# Side-chain replacements in a minibinder against a sugar phosphate isomerase/epimerase

The target was a bacterial sugar phosphate isomerase/epimerase.

Target sequence: MQNRRNFLKTAGLAAAAGLTASKPLMAATPTPSGKPGPRFKTSLAAYSFRKHLPSYRNGATPGKTDLDMARFIDHAATLDIDAVEITSYFLPDPLRRRKAMELHRQAHLLGLDISGGAIGNNFSFPEGPELEKQMAYTERWIKSYAAMGAPVIRVFAGFPTTKELSDADAEKNIIRNLKHACTLAAKHGVILGVENHDFTTNIDRMERILAAVDSPWFGLNFDSGNLAKTADPYGDLKRIAPHTVNAQLKIDIPRNGTKEPADFKRIVDILGEANYRGYLVLEYEAEDPFNEVPHYLDKLRTAIG

Starting binder sequence: MKLTDIEKINILMELYFLAKDVGYEGFDYELFEKLKKIFWNAPAETVLEMYKKGLEFLEKKRKQ

Co-folded model of the target and the binder:
Amino acid sequence: MQNRRNFLKTAGLAAAAGLTASKPLMAATPTPSGKPGPRFKTSLAAYSFRKHLPSYRNGATPGKTDLDMARFIDHAATLDIDAVEITSYFLPDPLRRRKAMELHRQAHLLGLDISGGAIGNNFSFPEGPELEKQMAYTERWIKSYAAMGAPVIRVFAGFPTTKELSDADAEKNIIRNLKHACTLAAKHGVILGVENHDFTTNIDRMERILAAVDSPWFGLNFDSGNLAKTADPYGDLKRIAPHTVNAQLKIDIPRNGTKEPADFKRIVDILGEANYRGYLVLEYEAEDPFNEVPHYLDKLRTAIG
Amino acid sequence: MKLTDIEKINILMELYFLAKDVGYEGFDYELFEKLKKIFWNAPAETVLEMYKKGLEFLEKKRKQ
Repeated sequence: MQNRRNFLKTAGLAAAAGLTASKPLMAATPTPSGKPGPRFKTSLAAYSFRKHLPSYRNGATPGKTDLDMARFIDHAATLDIDAVEITSYFLPDPLRRRKAMELHRQAHLLGLDISGGAIGNNFSFPEGPELEKQMAYTERWIKSYAAMGAPVIRVFAGFPTTKELSDADAEKNIIRNLKHACTLAAKHGVILGVENHDFTTNIDRMERILAAVDSPWFGLNFDSGNLAKTADPYGDLKRIAPHTVNAQLKIDIPRNGTKEPADFKRIVDILGEANYRGYLVLEYEAEDPFNEVPHYLDKLRTAIG
Repeated sequence: MKLTDIEKINILMELYFLAKDVGYEGFDYELFEKLKKIFWNAPAETVLEMYKKGLEFLEKKRKQ
């Protein structure tokens, strides 16, 4: 009785301390020494095979497909990588706990980690029924990904969906709602990574959100290809790289709105100089993943060194 | 028929996600933001007609 009561108080205090203490913890954390190269782990996002996987997005009933998530994991095991990222769009919602545990077991026995997950949330909403739906959706997937053994979930910030919601007010809502989502994620030991994506390809806005959501369970899901029109895409990536808790590498990068081949070595160096030591997740978005993914994984391994 | 702002944007989001899925690069976030304003100010029947045409165009791209 006494120990159960103390545990609940301690858990609540730890969650509150996590929300308010992330700044001092970040300042106290020593910078890792040595080169970042050989300490990176490689991963492959299931989204790379999106045209071959069943889509459950927005309640869809998928048609026939050549892969499912289990067969994607089997395929990834042949590619000399350390991990897979399991995108929620290709799994039923809700995902049964037993199924999440089975995916974890399968990956582990094949020598693969689950590097993370990804969900399709929008946190721009004010208090009300739409936000309640978004928080319930997010919490369901936090639980499923915790059961799957994923250490991080990519989330979206979102964008305004009504005429009356200004960009500034949407940003305020996003900050508040990310803080709340982080308290849910903390209960399950899962980090939330907000991606530079759509509304947050505005780097000034992204930096404000990253500074304001002061939680040890929060950071950037770095995406090397999701940038606004910029003359200096690698400079923009450098600005946000220090916040990285998970990293997705795309095969192209936009310069002044036009895609060019990504310099994998340069991106890896940016992340290493930011003292990121986690997964580098290939997210292949072109047309021929079965033939081209092995080539880009070779380029990634070469860039790591 | 009437559609709320959110319902109109949900329809636009379906097209936006489909464009990403089929690899159509012409539907970027800059265009999405412009189309939000158009959809909010259009009657519901116009929004549904634009959805139908957009879906047909993007589904053709999927089959290529």

All structures and binding outcomes described here were computed, and none was measured.

## Trial 1: D21Y + F32A

With D21Y + F32A, the binder was predicted to engage the target far less well than its parent, the best design so far (here, the starting sequence). On binder helix 1, D21 had hydrogen-bonded to target Y47, whereas the bulkier tyrosine lay against target R50 and K51. On helix 2, alanine gave up F32's contact with target F159, and binder Y29 lost that ring too. The new contacts may not have repaid the lost aromatic packing.

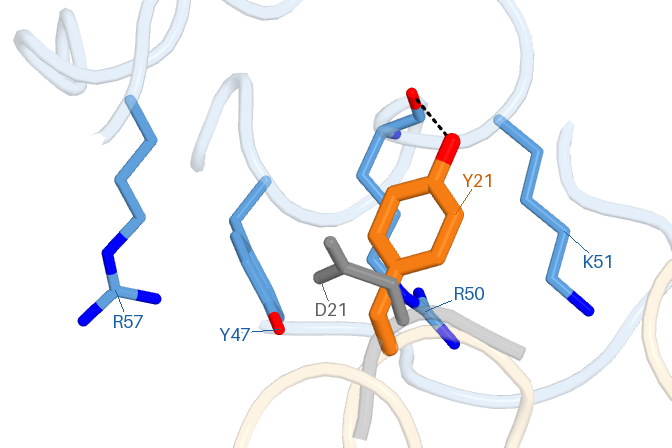
D21Y, with the old side chain gray, the new one orange, and target Y47, R50, K51 and R57 blue. In every panel, a dashed line is a polar contact in that particular model; the text counts only contacts that most of the models share.

## Trial 2: D21E + Y29E

D21E + Y29E on the binder sent predicted binding far below the parent's. Y29, on helix 2, had rested against target F159, D198 and F199. Glutamate probably suited this patch poorly, removing a ring and bringing negative charge toward D198. The variant could not be placed reliably, however, and lengthening D21 may also have mattered.

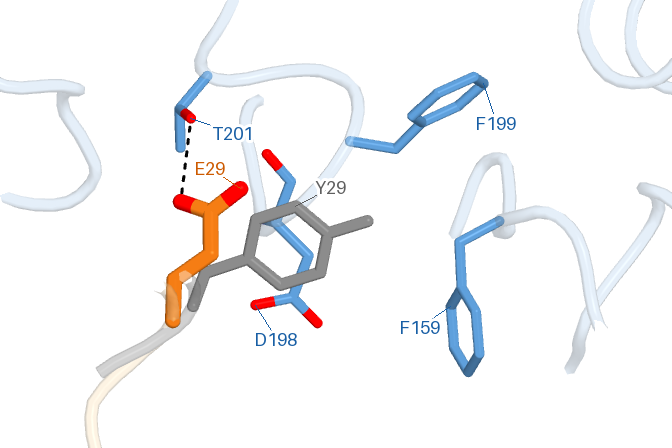
Y29E beside target F159, D198, F199 and T201.

## Trial 3: E30N + F32S

Carrying E30N + F32S, the modelled complex appeared much less stable than the parent's. Helix 2 lost both E30's salt bridge to target K229 and F32's packing against target F159. Binder Y29 gained a hydrogen bond to the backbone of target F199 but again left F159, suggesting that a small residue at position 32 undermined the aromatic cluster.

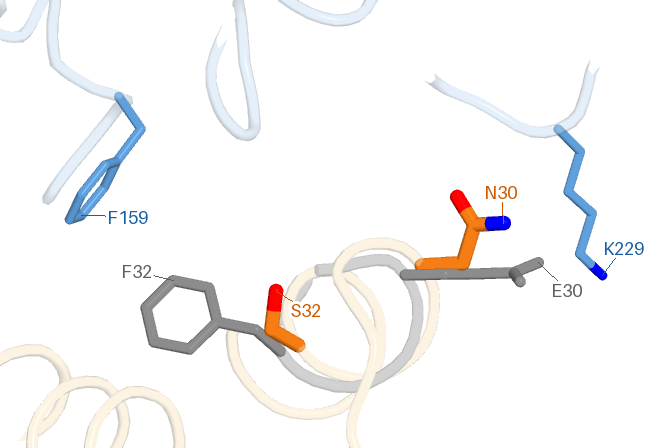
F32S and E30N with target F159 and K229.

## Trial 4: I9L + Y29H + N41W

The I9L + Y29H + N41W variant showed greatly reduced binding in the prediction. In the parent, I9 on helix 1 touched target T161, Y29 covered the patch around target D198, and N41 on helix 2 grazed target K163. No dependable pose emerged, so contacts could not single out a cause.

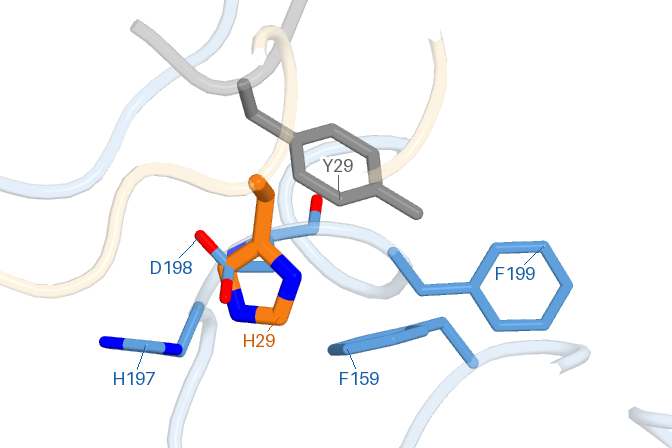
Y29H, overlaid on the parent's pose, near target F159, H197, D198 and F199.

## Trial 5: D5E + E33D

The D5E + E33D variant seemed, by prediction, to bind far more weakly than the parent. D5 on helix 1 had packed against target T162 and K163 and hydrogen-bonded to the K163 backbone. The longer glutamate formed a salt bridge with K163 but lost the backbone bond and T162, while D33 lost a faint contact with target F159. Perhaps aspartate's short reach mattered more than the added charge pairing.

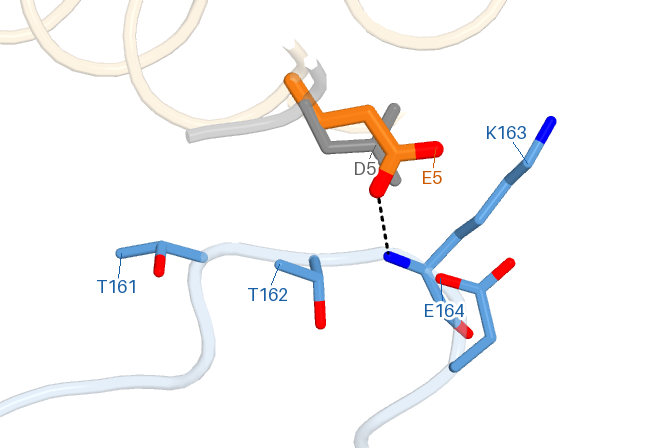
D5E alongside target T161, T162, K163 and E164.

## Trial 6: K20R + E25N + Y29E

Once the binder took on K20R + E25N + Y29E, its expected engagement was severely impaired. R20 made a backbone hydrogen bond with target R50, but loop residue 25 lost its salt bridge to target K259. E29 sat against the equally negative target D198, from which binder Y16 disengaged. Charge repulsion was a plausible contributor, as in trial 2.

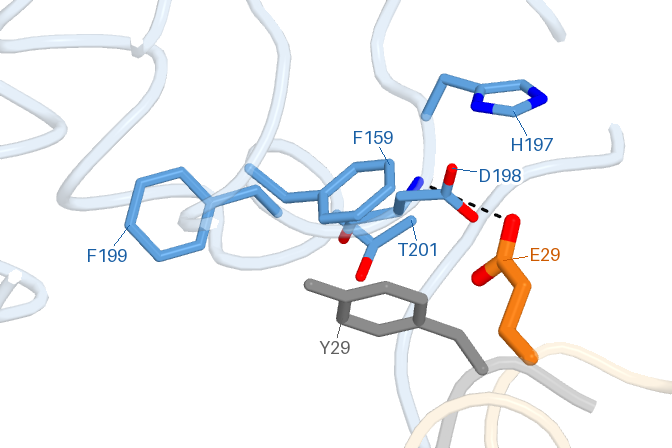
Y29E among target F159, H197, D198 and F199.

## Trial 7: I9M + W40K

Placing I9M + W40K on the binder brought computed binding sharply down from the parent's. W40, on helix 2, had lain across target loop residues T161, T162 and K163, with I9 also touching T161. Lysine lacks tryptophan's broad face and might repel K163, though no trustworthy pose was available to check this.

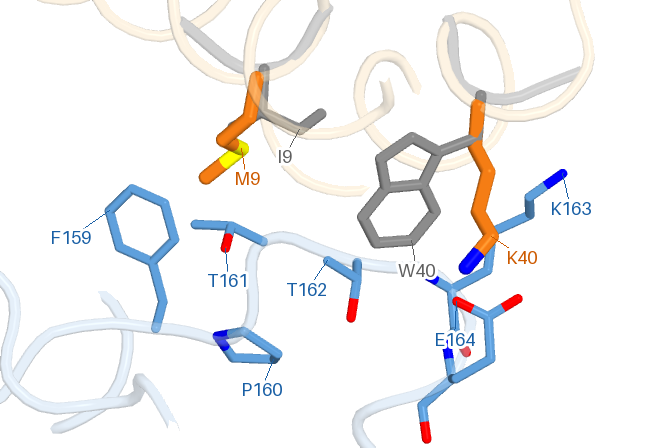
W40K and I9M, overlaid on the parent's pose, along target residues F159 to E164.

## Trial 8: I6A + K20D

With I6A + K20D, the predicted complex looked far less stable than the parent's. On helix 1, I6 had packed against target F125, E130 and T162, whereas alanine only brushed T161 and T162. D20 gained salt bridges to target R50 and R57, but binder Y16 lost target D198 and binder Y29 lost target F159. The new charge pairs apparently could not offset the lost packing.

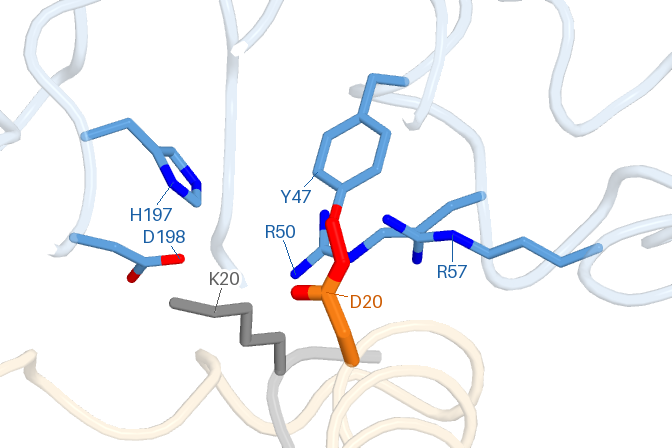
K20D with target Y47, R50, R57 and D198.

## Trial 9: E30I + E33K

The E30I + E33K variant showed much weaker computed binding. Isoleucine still touched target K229 but could not preserve E30's salt bridge, and K33 lost E33's glancing contact with target F159. Removing two acids from helix 2 may have spoiled its charge match, although these modest contact changes did not fully explain so large a drop.

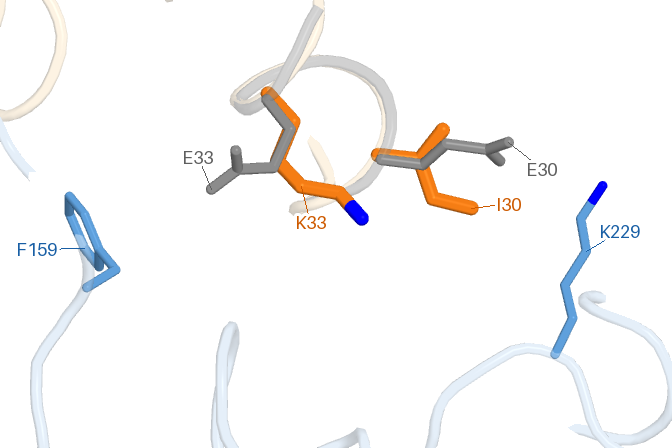
E30I and E33K with target F159 and K229.

## Trial 10: D5Y + I9Q

As modelled, D5Y + I9Q seemed to bind much less strongly than the parent. Both original residues had contacted the target loop from T161 to K163. A bulky ring and a longer polar side chain may have fitted it poorly, but the variant's placement was uncertain. The starting design remained the parent.

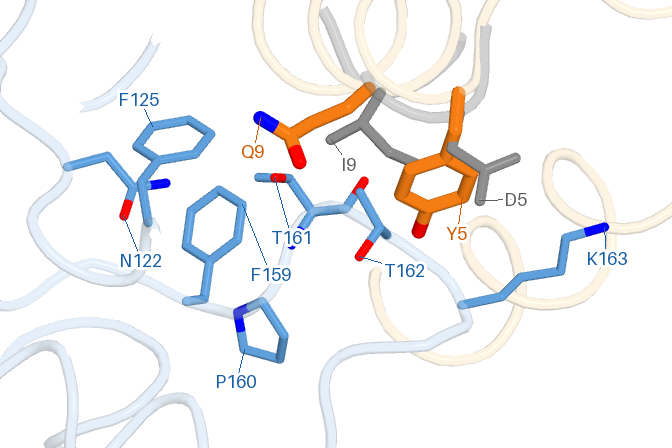
D5Y and I9Q, overlaid on the parent's pose, near target F125, T161, T162 and K163.

## Trial 11: I9A + V22I + E25Y

When the binder took on I9A + V22I + E25Y, its predicted engagement was enhanced. In the binder's loop, Y25 traded a salt bridge with target K259 for packing against P254, G257 and K259, a surface well suited to a flat ring. A9 still touched target T161, while I22 on helix 1 only skimmed K259.

The pose also shifted. Binder I6 gained a backbone-to-backbone hydrogen bond with T161, and binder M13 and Y16 gained packing against target D198 and H197, respectively. The smaller alanine may have let helix 1 settle closer, but no replacement was tested alone. All three were carried forward in the new parent.

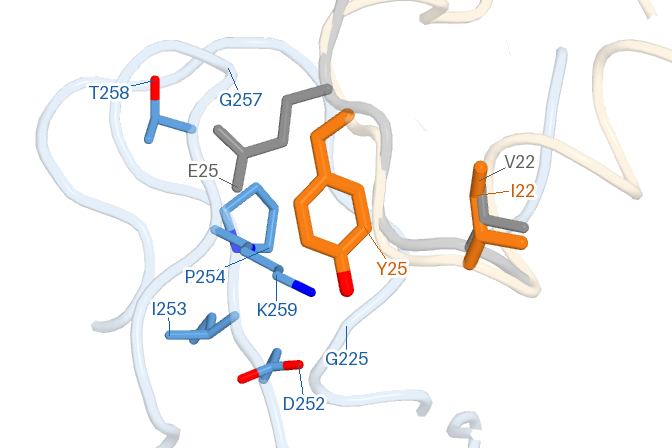
E25Y and V22I near target P254, G257 and K259, with the old binder overlaid on the new pose.

## Trial 12: D21N + F32Y

D21N + F32Y on the binder left predicted binding far below the new parent's. In that parent, D21 hydrogen-bonded to target Y47 and formed a salt bridge with target R50. Neutral asparagine kept neither interaction. Y32 retained only marginal contact with target F159, and binder I6 and Y16 also lost contacts. Both replacements looked conservative, yet each accompanied the loss of a likely anchor.

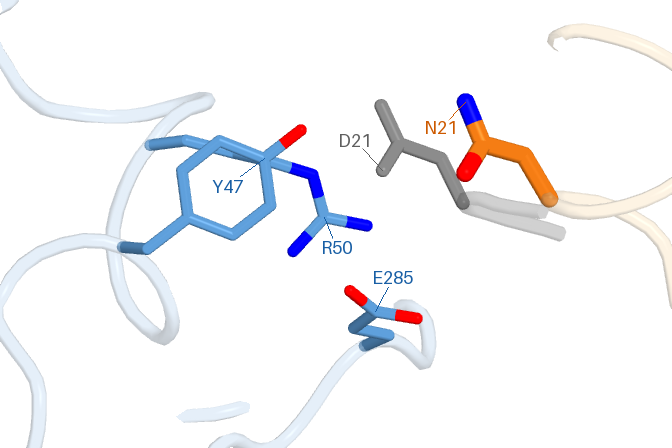
D21N with target Y47, R50 and E285.

## Trial 13: F17Q + Y29H

Carrying F17Q + Y29H, the computed complex appeared more stable than the parent's. F17 on helix 1 had packed against target R57, F156 and H197, and glutamine instead hydrogen-bonded to H197. H29 gave up target F159 but kept a ring against D198 and F199 and added a hydrogen bond to D198. Polar partners probably suited these polar target residues.

Both replacements joined the parent. Y29H had also been part of the large loss in trial 4, so its companions or the surrounding sequence evidently mattered.

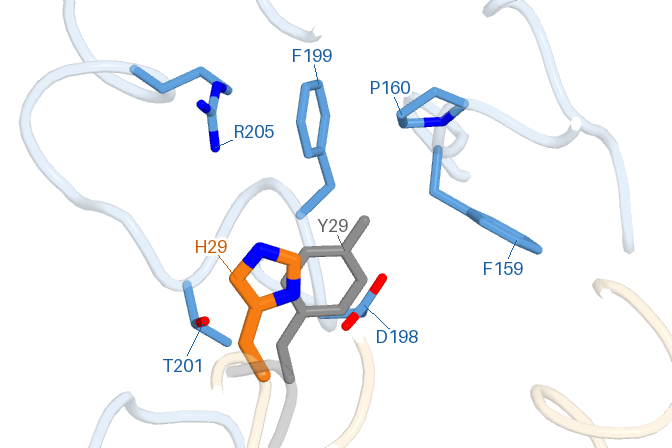
Y29H with target F159, D198, F199 and T201.

## Trial 14: D5H + K36L

The D5H + K36L variant showed a steep fall in predicted binding. H5 still packed against target T162 and K163 and removed a like-charge pairing with target E164, but lost the bond to the K163 backbone. On helix 2, leucine could not reproduce K36's hydrogen bond to the backbone of target P160. These two bonds probably helped secure the target loop.

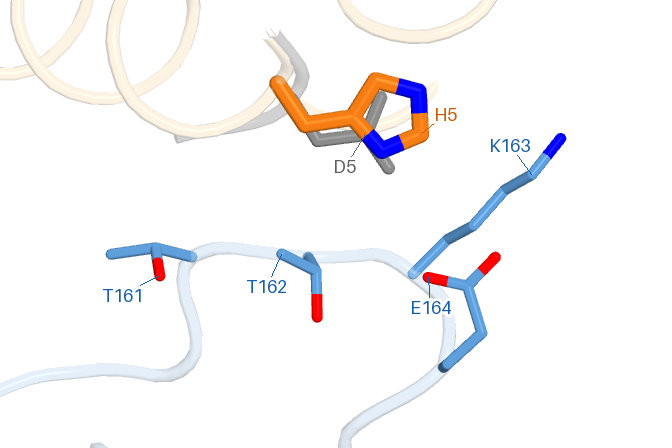
D5H beside target T161, T162, K163 and E164.

## Trial 15: Y25K + W40K

The Y25K + W40K variant seemed, in the model, to bind far less strongly than the parent. Y25 had rested against the target segment around K259, and W40 against the loop bearing K163. Each replacement thus removed a ring and added positive charge near a target lysine. That offered a plausible explanation, though no reliable pose was found.

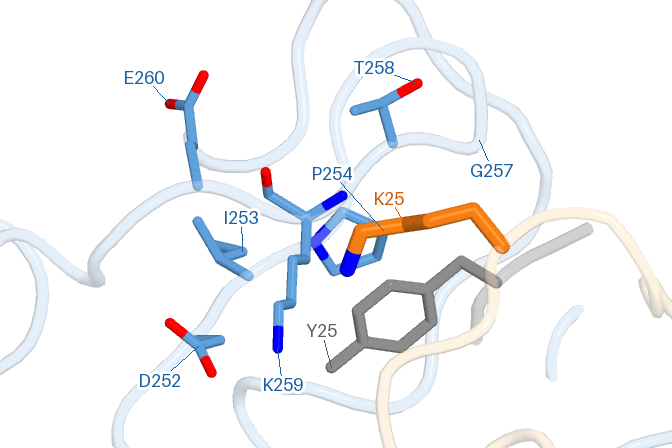
Y25K, overlaid on the parent's pose, near target P254, G257 and K259.

## Trial 16: Y16N + Q17R

Given Y16N + Q17R, the binder was expected to engage the target much more poorly. Y16 had packed against target H197 and D198 and bonded to the D198 backbone, while Q17 bonded to H197. Asparagine may have been too short and arginine too long to maintain that arrangement, but the new contacts could not be established.

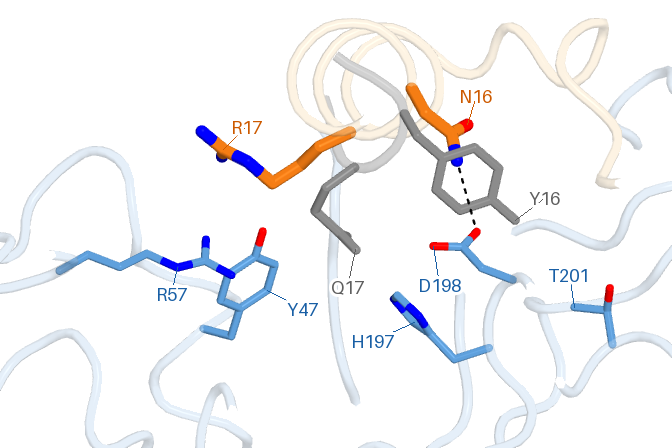
Y16N and Q17R with target Y47, R57, H197 and D198.

## The final design and what the target favors

The best design came from trial 13. It carried I9A + F17Q + V22I + E25Y + Y29H and was predicted to bind far better than the start.

Final binder sequence: MKLTDIEKANILMELYQLAKDIGYYGFDHELFEKLKKIFWNAPAETVLEMYKKGLEFLEKKRKQ

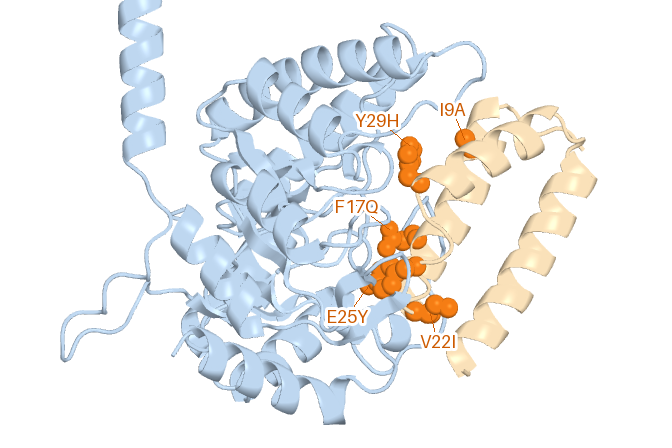
The whole final complex, with the target pale blue, the binder pale orange and side chains that differ from the start as orange spheres.

Because replacements always came in groups, preferences at single positions remain inferences. Along the target loop from P160 to K163, the predictions favored binder D5 and K36 for hydrogen bonds to the backbone, I6 and W40 for packing, and a small alanine at position 9. Around target F159 and H197 to F199, they favored binder M13, Y16 and F32 for packing, with Q17 and H29 as hydrogen-bonding partners. Elsewhere, they favored aspartate at binder position 21, facing target Y47 and R50, and an aromatic ring at position 25, against target P254 and K259.

The predictions disfavored variants that put glutamate at binder position 29 near target D198, replaced the binder's interface rings with lysine, or shrank its I6, Y16 or F32. New salt bridges did not rescue designs that had also lost packing and hydrogen bonds.